The target is a flavin reductase-like, FMN-binding protein from Pseudomonadota.

Target sequence: MTNTVDIAQQLKQAMRGVAATVTIVTTGGDGAAAAPCALTASSFTSVALDPPTVLVCINRRASIHASITGRRRFCVNALRSCHVPLALACSTTGSDARFAHDAWRTDAATGLPYLENAQTSFFCDTLEQVEVGSHSILVGRVTRVAMSVDVNPLMYVNGAFAAVRSLPSDAGGG

Starting minibinder sequence: MKNFENFDFMFDFFGEDVKEEIKELYKKYKDEDEFRKQLHKLLKKHFGIPDEEIEEALDMIFN

All structures and binding effects described here are computed, not measured.

## Candidate 1: binder positions 14, 43 and 46

With proline in place of Phe14, phenylalanine in place of Leu43 and glutamine in place of His46, the interface is predicted to become stronger than in the starting design, the initial reference. Position 14 moves from target Leu88 and Ser91 to Met15 and Tyr156. Binder Phe43 now covers target Leu88, and binder Gln46 hydrogen-bonds to the target Gly159 backbone. Their contributions cannot be separated, and all three enter the reference.

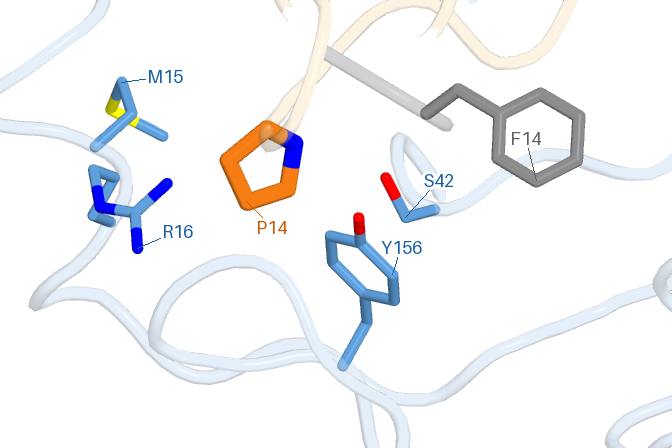
Proline (orange) in place of Phe14 (gray, overlaid), near target Met15 and Tyr156 (blue). These views use one predicted model apiece and draw its polar contacts as dashes; the text goes by what most predictions agree on, which may be fewer bonds.

## Candidate 2: binder positions 8 and 16

For glutamate in place of Asp8 and serine in place of Glu16, predicted affinity improves over the reference. The longer Glu8 reaches target Arg61 in a salt bridge while keeping its backbone bonds to target Thr93. Position 16 remains peripheral. Both substitutions are carried forward.

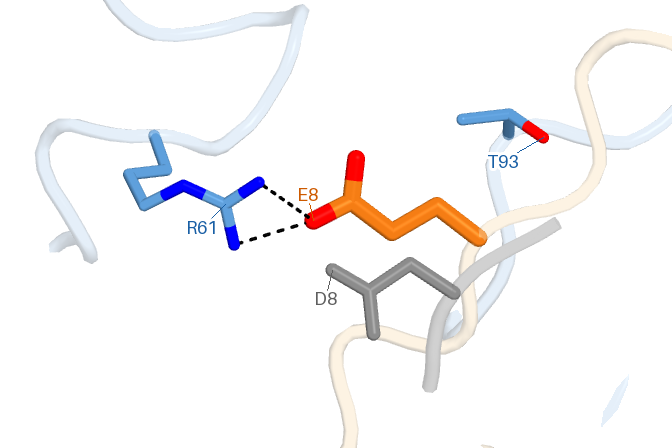
Glutamate in place of Asp8, with target Arg61 and Thr93.

## Candidate 3: binder positions 7, 9 and 49

Owing to tryptophan in place of Phe7, histidine in place of Phe9 and valine in place of Ile49, the modelled complex weakens. Positions 7 and 49 keep their partners, but position 9 leaves target Ser91 and Thr92 for Arg61. Binder Asn6 and Glu8 lose their backbone bonds to target Thr93, suggesting a displaced loop. The reference stands.

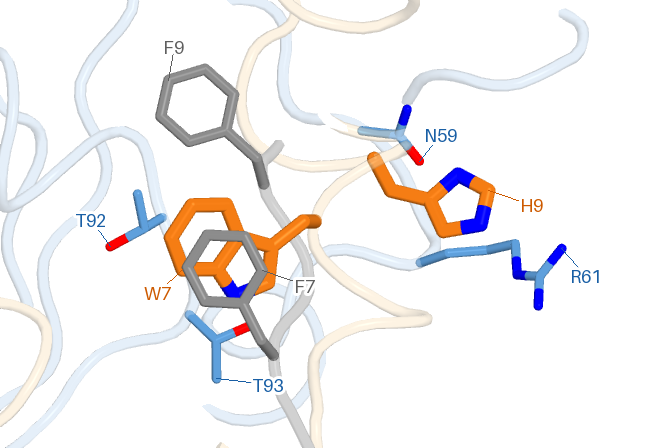
Histidine in place of Phe9 and tryptophan in place of Phe7, overlaid near target Arg61 and Thr92.

## Candidate 4: binder positions 8, 14 and 17

If aspartate is put in place of Glu8, phenylalanine in place of Pro14 and glutamate in place of Asp17, binding is expected to be poorer. Position 8 loses its bonds to target Arg61 and Thr93, while position 14 trades target Met15 for Ser91 and Tyr156. The salt bridge from position 17 switches from target Lys12 to Arg16. None is retained.

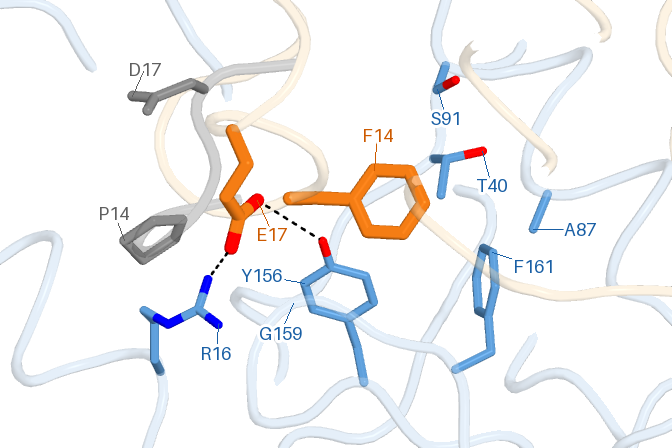
Phenylalanine in place of Pro14 and glutamate in place of Asp17, overlaid near target Arg16, Ser91 and Tyr156.

## Candidate 5: binder positions 43 and 61

The predicted effect of proline in place of Phe43 and leucine in place of Ile61 is strongly detrimental. The original side chains rest against target Leu88, Ala89 and Thr92. The candidate cannot be placed reliably, so its contacts are unknown, though proline may disrupt the binder's second helix. The reference is kept.

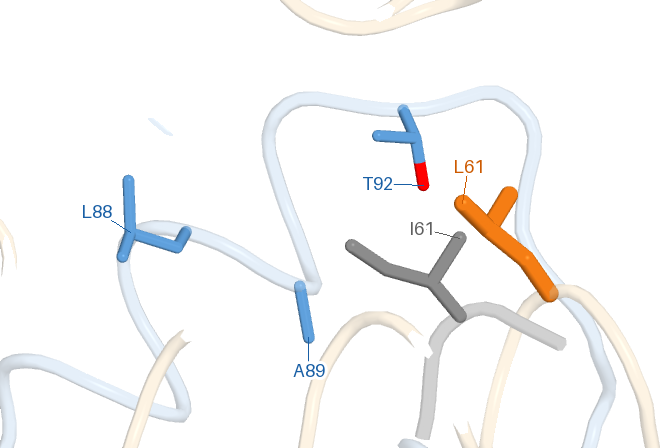
Leucine in place of Ile61, superposed on the reference pose, with target Leu88, Ala89 and Thr92.

## Candidate 6: binder positions 60 and 63

The computed outcome of leucine in place of Met60 and glutamate in place of Asn63 is essentially no change in binding. Leu60 keeps target Ala89 and Arg98 but gives up Pro85, Leu86 and Ser95, which suggests those contacts are dispensable here. Position 63 stays marginal, and binder Ser16 gains a hydrogen bond to target Tyr156. Neither substitution is adopted.

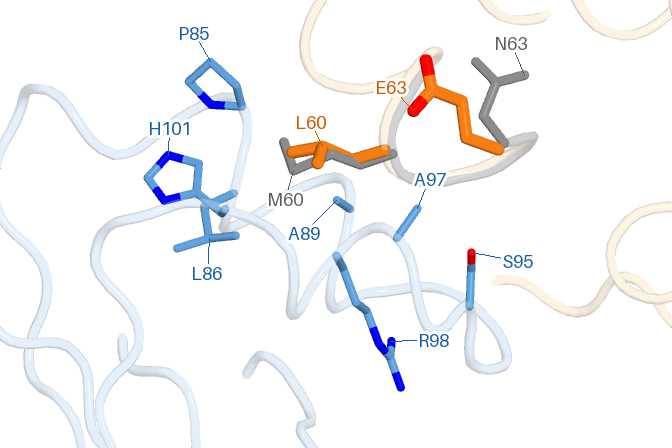
Leucine in place of Met60 and glutamate in place of Asn63, with target Ala89, Ser95 and Arg98.

## Candidate 7: binder positions 8 and 60

With isoleucine in place of both Glu8 and Met60, the interface is predicted to become weaker. Ile8 cannot form the salt bridge to target Arg61 and loses part of the bonding to target Thr93. Ile60 keeps the same contacts as the tolerated leucine, which points tentatively to position 8. The reference is unchanged.

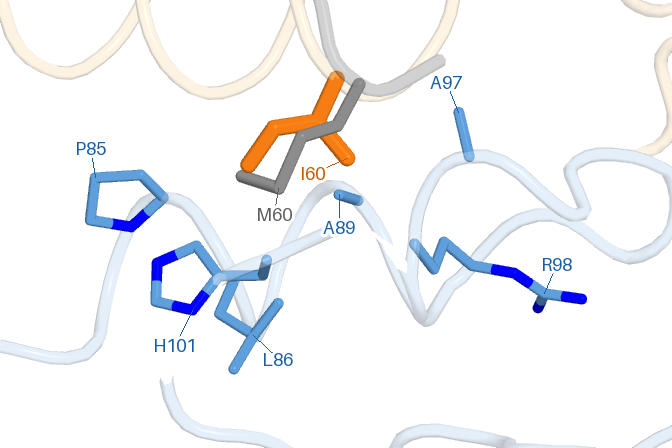
Isoleucine in place of Met60, with target Pro85, Ala89 and Arg98.

## Candidate 8: binder positions 7 and 43

For leucine in place of Phe7 and aspartate in place of Phe43, predicted affinity declines sharply. The original rings lie against target Thr92 and Leu88, respectively. No dependable binding geometry emerges, but a charge beside nonpolar target Leu88 is plausibly costly. Both are discarded.

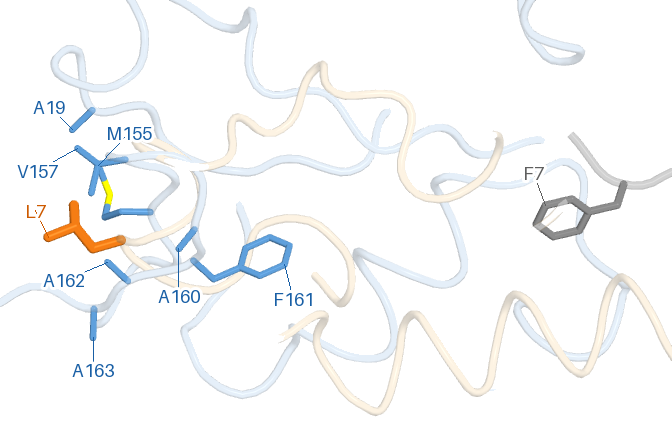
Leucine in place of Phe7, superposed on the reference pose, with target Ala19, Met155 and Phe161.

## Candidate 9: binder positions 6 and 57

Owing to histidine in place of Asn6 and tyrosine in place of Ala57, the modelled complex weakens greatly. Positions 6 and 8 lose their backbone bonds to target Thr93. Tyr57 keeps target Leu88 but exchanges Pro85 for Thr92, where its bulk may crowd the binder's N-terminal loop. The reference stands.

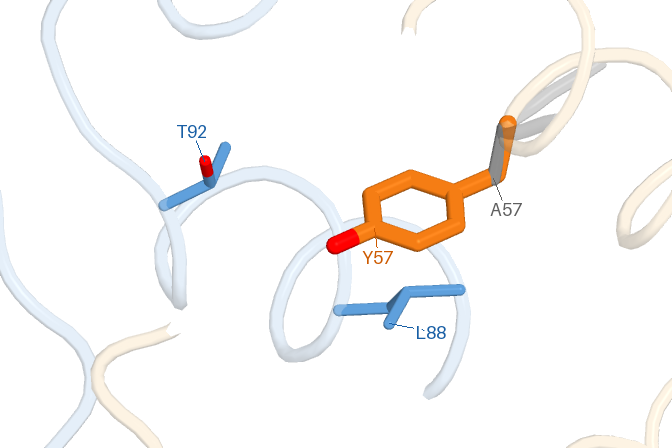
Tyrosine in place of Ala57, overlaid near target Leu88 and Thr92.

## Candidate 10: binder positions 10 and 11

If glutamate is put in place of Met10 and serine in place of Phe11, binding is expected to be better. Where the old side chains offer only packing, Glu10 hydrogen-bonds to the side chain and backbone of target Ser63, and binder Ser11 to target Thr40 and Ser91. Polar groups appear to suit this hydroxyl-rich patch, even though binder Glu8 loses its salt bridge. Both substitutions join the reference.

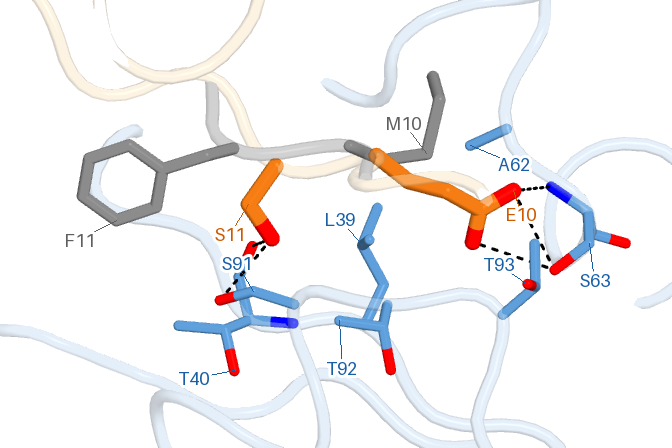
Glutamate in place of Met10 and serine in place of Phe11, with target Thr40, Ser63 and Ser91.

## Candidate 11: binder positions 8 and 16

The predicted effect of tyrosine in place of Glu8 and leucine in place of Ser16 is detrimental. Local contacts do not explain this: Tyr8 keeps target Thr93 and adds a bond to target Arg61, while position 16 remains peripheral. The cost may lie elsewhere, as binder Phe13, Phe43 and Phe47 lose contacts with target Tyr156 or Leu88. Neither is kept.

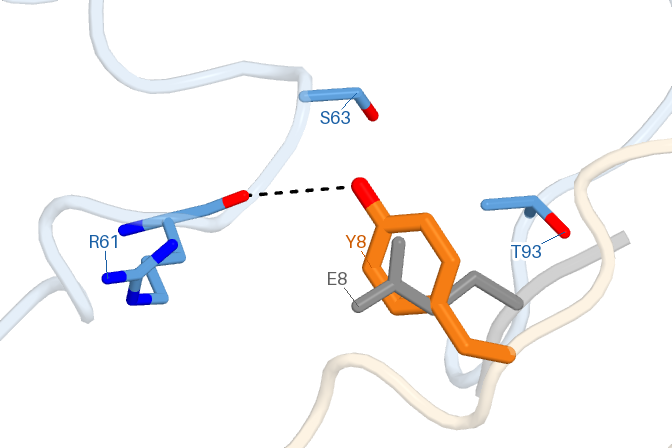
Tyrosine in place of Glu8, with target Arg61, Ser63 and Thr93.

## Candidate 12: binder positions 11 and 15

The computed outcome of tyrosine in place of Ser11 and methionine in place of Gly15 is a large loss of binding. Both larger residues reach target Ser42 and Tyr156, but hydrogen bonds to target Thr40, Ser91, Lys12 and Arg16 disappear. Binder Phe13 leaves target Tyr156 and Phe161, consistent with crowding. The reference is retained.

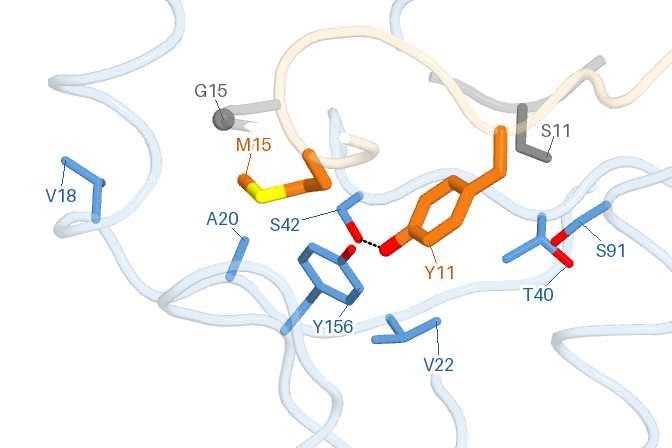
Tyrosine in place of Ser11 and methionine in place of Gly15, with target Thr40, Ser42 and Tyr156.

## Candidate 13: binder positions 10 and 17

With tyrosine in place of both Glu10 and Asp17, the interface is predicted to become much weaker. Position 10 loses its hydrogen bonds to target Ser63 and Ser91. Position 17 trades its salt bridge with target Lys12 for packing and a bond to target Gln9. The rings apparently compensate poorly for the acids, and both are dropped.

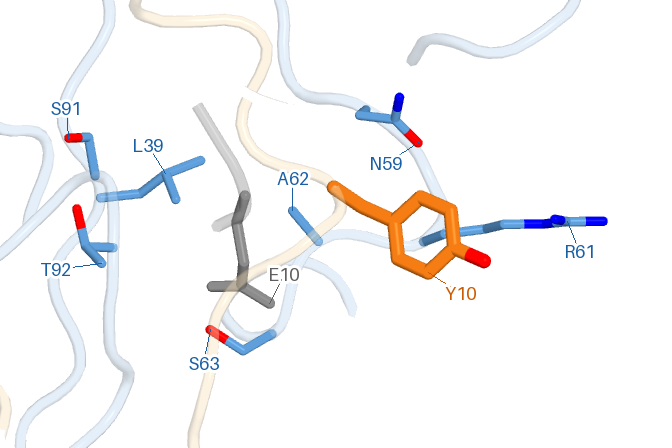
Tyrosine in place of Glu10, with target Asn59, Arg61 and Ser63.

## Candidate 14: binder positions 10, 19 and 61

For glutamine in place of Glu10, arginine in place of Lys19 and tyrosine in place of Ile61, predicted affinity declines steeply. Gln10 preserves the hydrogen bonds, and position 19 still only grazes target Asn59. Position 61 loses its packing against target Ala89 and Thr92, a plausible cause, although the missing charge at position 10 may also matter. The reference stands.

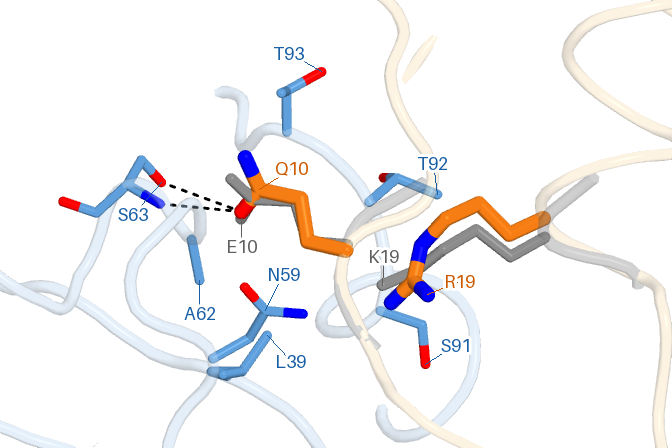
Glutamine in place of Glu10 and arginine in place of Lys19, with target Asn59, Ser63 and Ser91.

## Candidate 15: binder positions 7 and 15

Owing to histidine in place of Phe7 and aspartate in place of Gly15, the modelled complex weakens greatly. His7 loses close packing with target Thr92. Binder Asp15 gains bonds to target Tyr156 and Gly159 but loses backbone pairing with target Lys12, perhaps because that geometry favors glycine. Neither is carried forward.

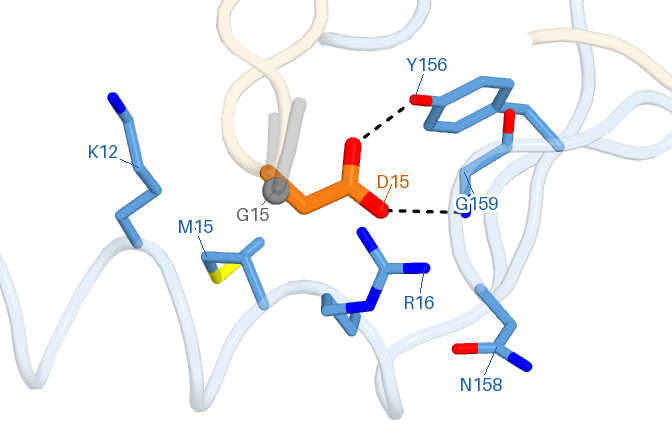
Aspartate in place of Gly15, with target Lys12, Arg16 and Tyr156.

## Candidate 16: binder positions 13 and 47

If tyrosine is put in place of both Phe13 and Phe47, binding is expected to be comparable. Both rings stay against target Tyr156 and Phe161. Binder Tyr13 adds a hydrogen bond to target Ser91, possibly offset by backbone bonds lost at binder positions 13 to 15. The reference is unchanged.

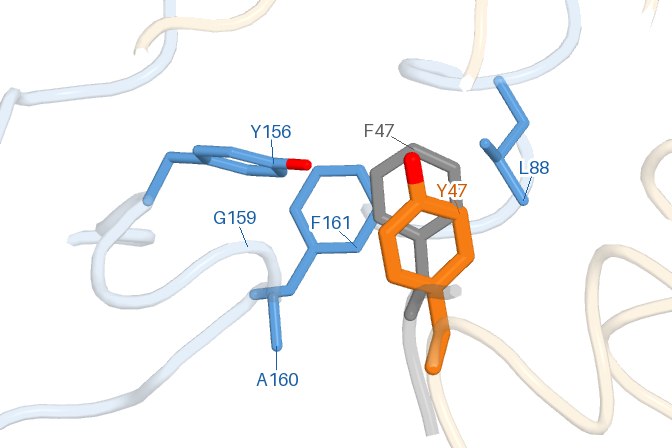
Tyrosine in place of Phe47, with target Leu88, Tyr156 and Phe161.

## Candidate 17: binder positions 7, 47 and 60

The predicted effect of tryptophan in place of Phe7, leucine in place of Phe47 and glutamate in place of Met60 is strongly detrimental. Trp7 still meets target Thr92, but position 47 now scarcely reaches target Leu88, Tyr156 and Phe161, and position 60 retains only target Ala89. Lost nonpolar packing is a likely explanation. None is adopted.

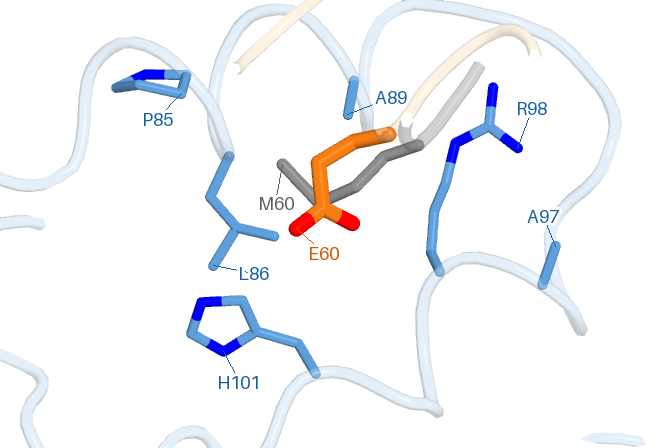
Glutamate in place of Met60, with target Pro85, Ala89 and Arg98.

## Candidate 18: binder positions 3 and 11

The computed outcome of histidine in place of Asn3 and leucine in place of Ser11 is a large loss of binding. Position 3 keeps its contact with target Ser95. Binder Leu11 lies against target Thr40 and Ser91 without serine's hydrogen bonds, again suggesting that packing cannot replace them. The reference is kept.

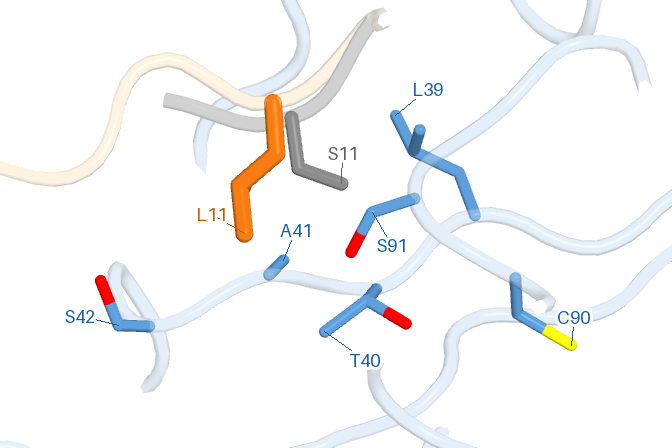
Leucine in place of Ser11, with target Thr40, Ala41 and Ser91.

## Candidate 19: binder positions 12, 16 and 47

With threonine in place of Asp12, glutamate in place of Ser16 and histidine in place of Phe47, the interface is predicted to become weaker. Position 12 loses its hydrogen bond to target His135. Position 47 bonds to the target Phe161 backbone but leaves target Leu88 and Tyr156, and new packing of position 16 on that tyrosine apparently does not compensate. None is retained.

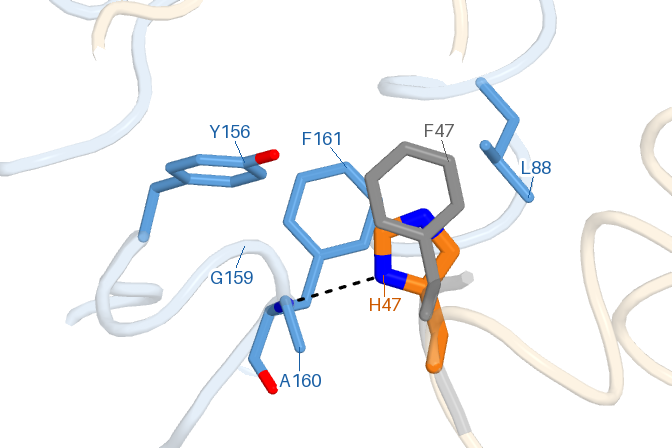
Histidine in place of Phe47, with target Leu88, Tyr156 and Phe161.

## What the predictions favor

Candidate 10 is the best design overall, with a confidently modelled interface and far better predicted binding than the start. It carries the substitutions to Glu8, Glu10, Ser11, Pro14, Ser16, Phe43 and Gln46.

Final sequence: MKNFENFEFESDFPGSDVKEEIKELYKKYKDEDEFRKQLHKLFKKQFGIPDEEIEEALDMIFN

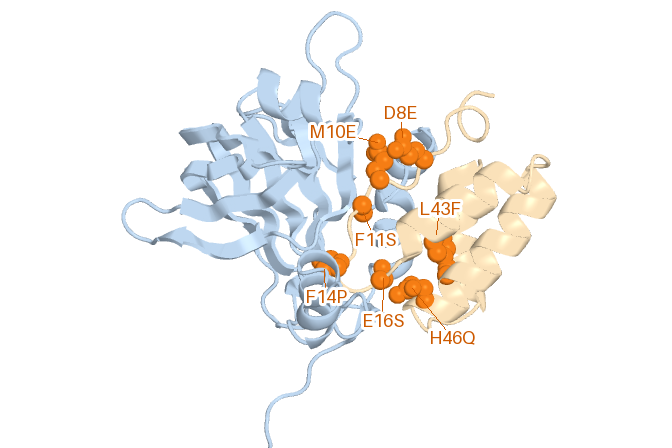
The final complex, with the target in pale blue, the binder in pale orange and substituted side chains as orange spheres.

Because substitutions come in groups, preferences at single positions are inferences. In the binder's N-terminal loop, the predictions favor a hydrogen-bond network: backbone at positions 6 and 8 against target Thr93, glutamate at 10 for target Ser63, a small hydroxyl side chain at 11 for target Thr40 and Ser91, and aspartate at 12 for target Asn59 and His135. Proline at 14, glycine at 15 and an acid at 17 suit the target helix bearing Lys12, Met15 and Arg16.

Around this network, the predictions favor nonpolar packing. That means phenylalanine at binder positions 7 and 9 against target Thr92 and Ser91, phenylalanine or tyrosine at 13 and 47 against target Tyr156 and Phe161, and phenylalanine at 43 against target Leu88. In the binder's third helix, they favor a small residue at 57, methionine or leucine at 60 and isoleucine at 61.

They disfavor bulk at binder positions 11, 15 and 57, proline or an acid at 43, leucine or histidine at 47, and added side-chain contacts that cost the loop its hydrogen-bond network.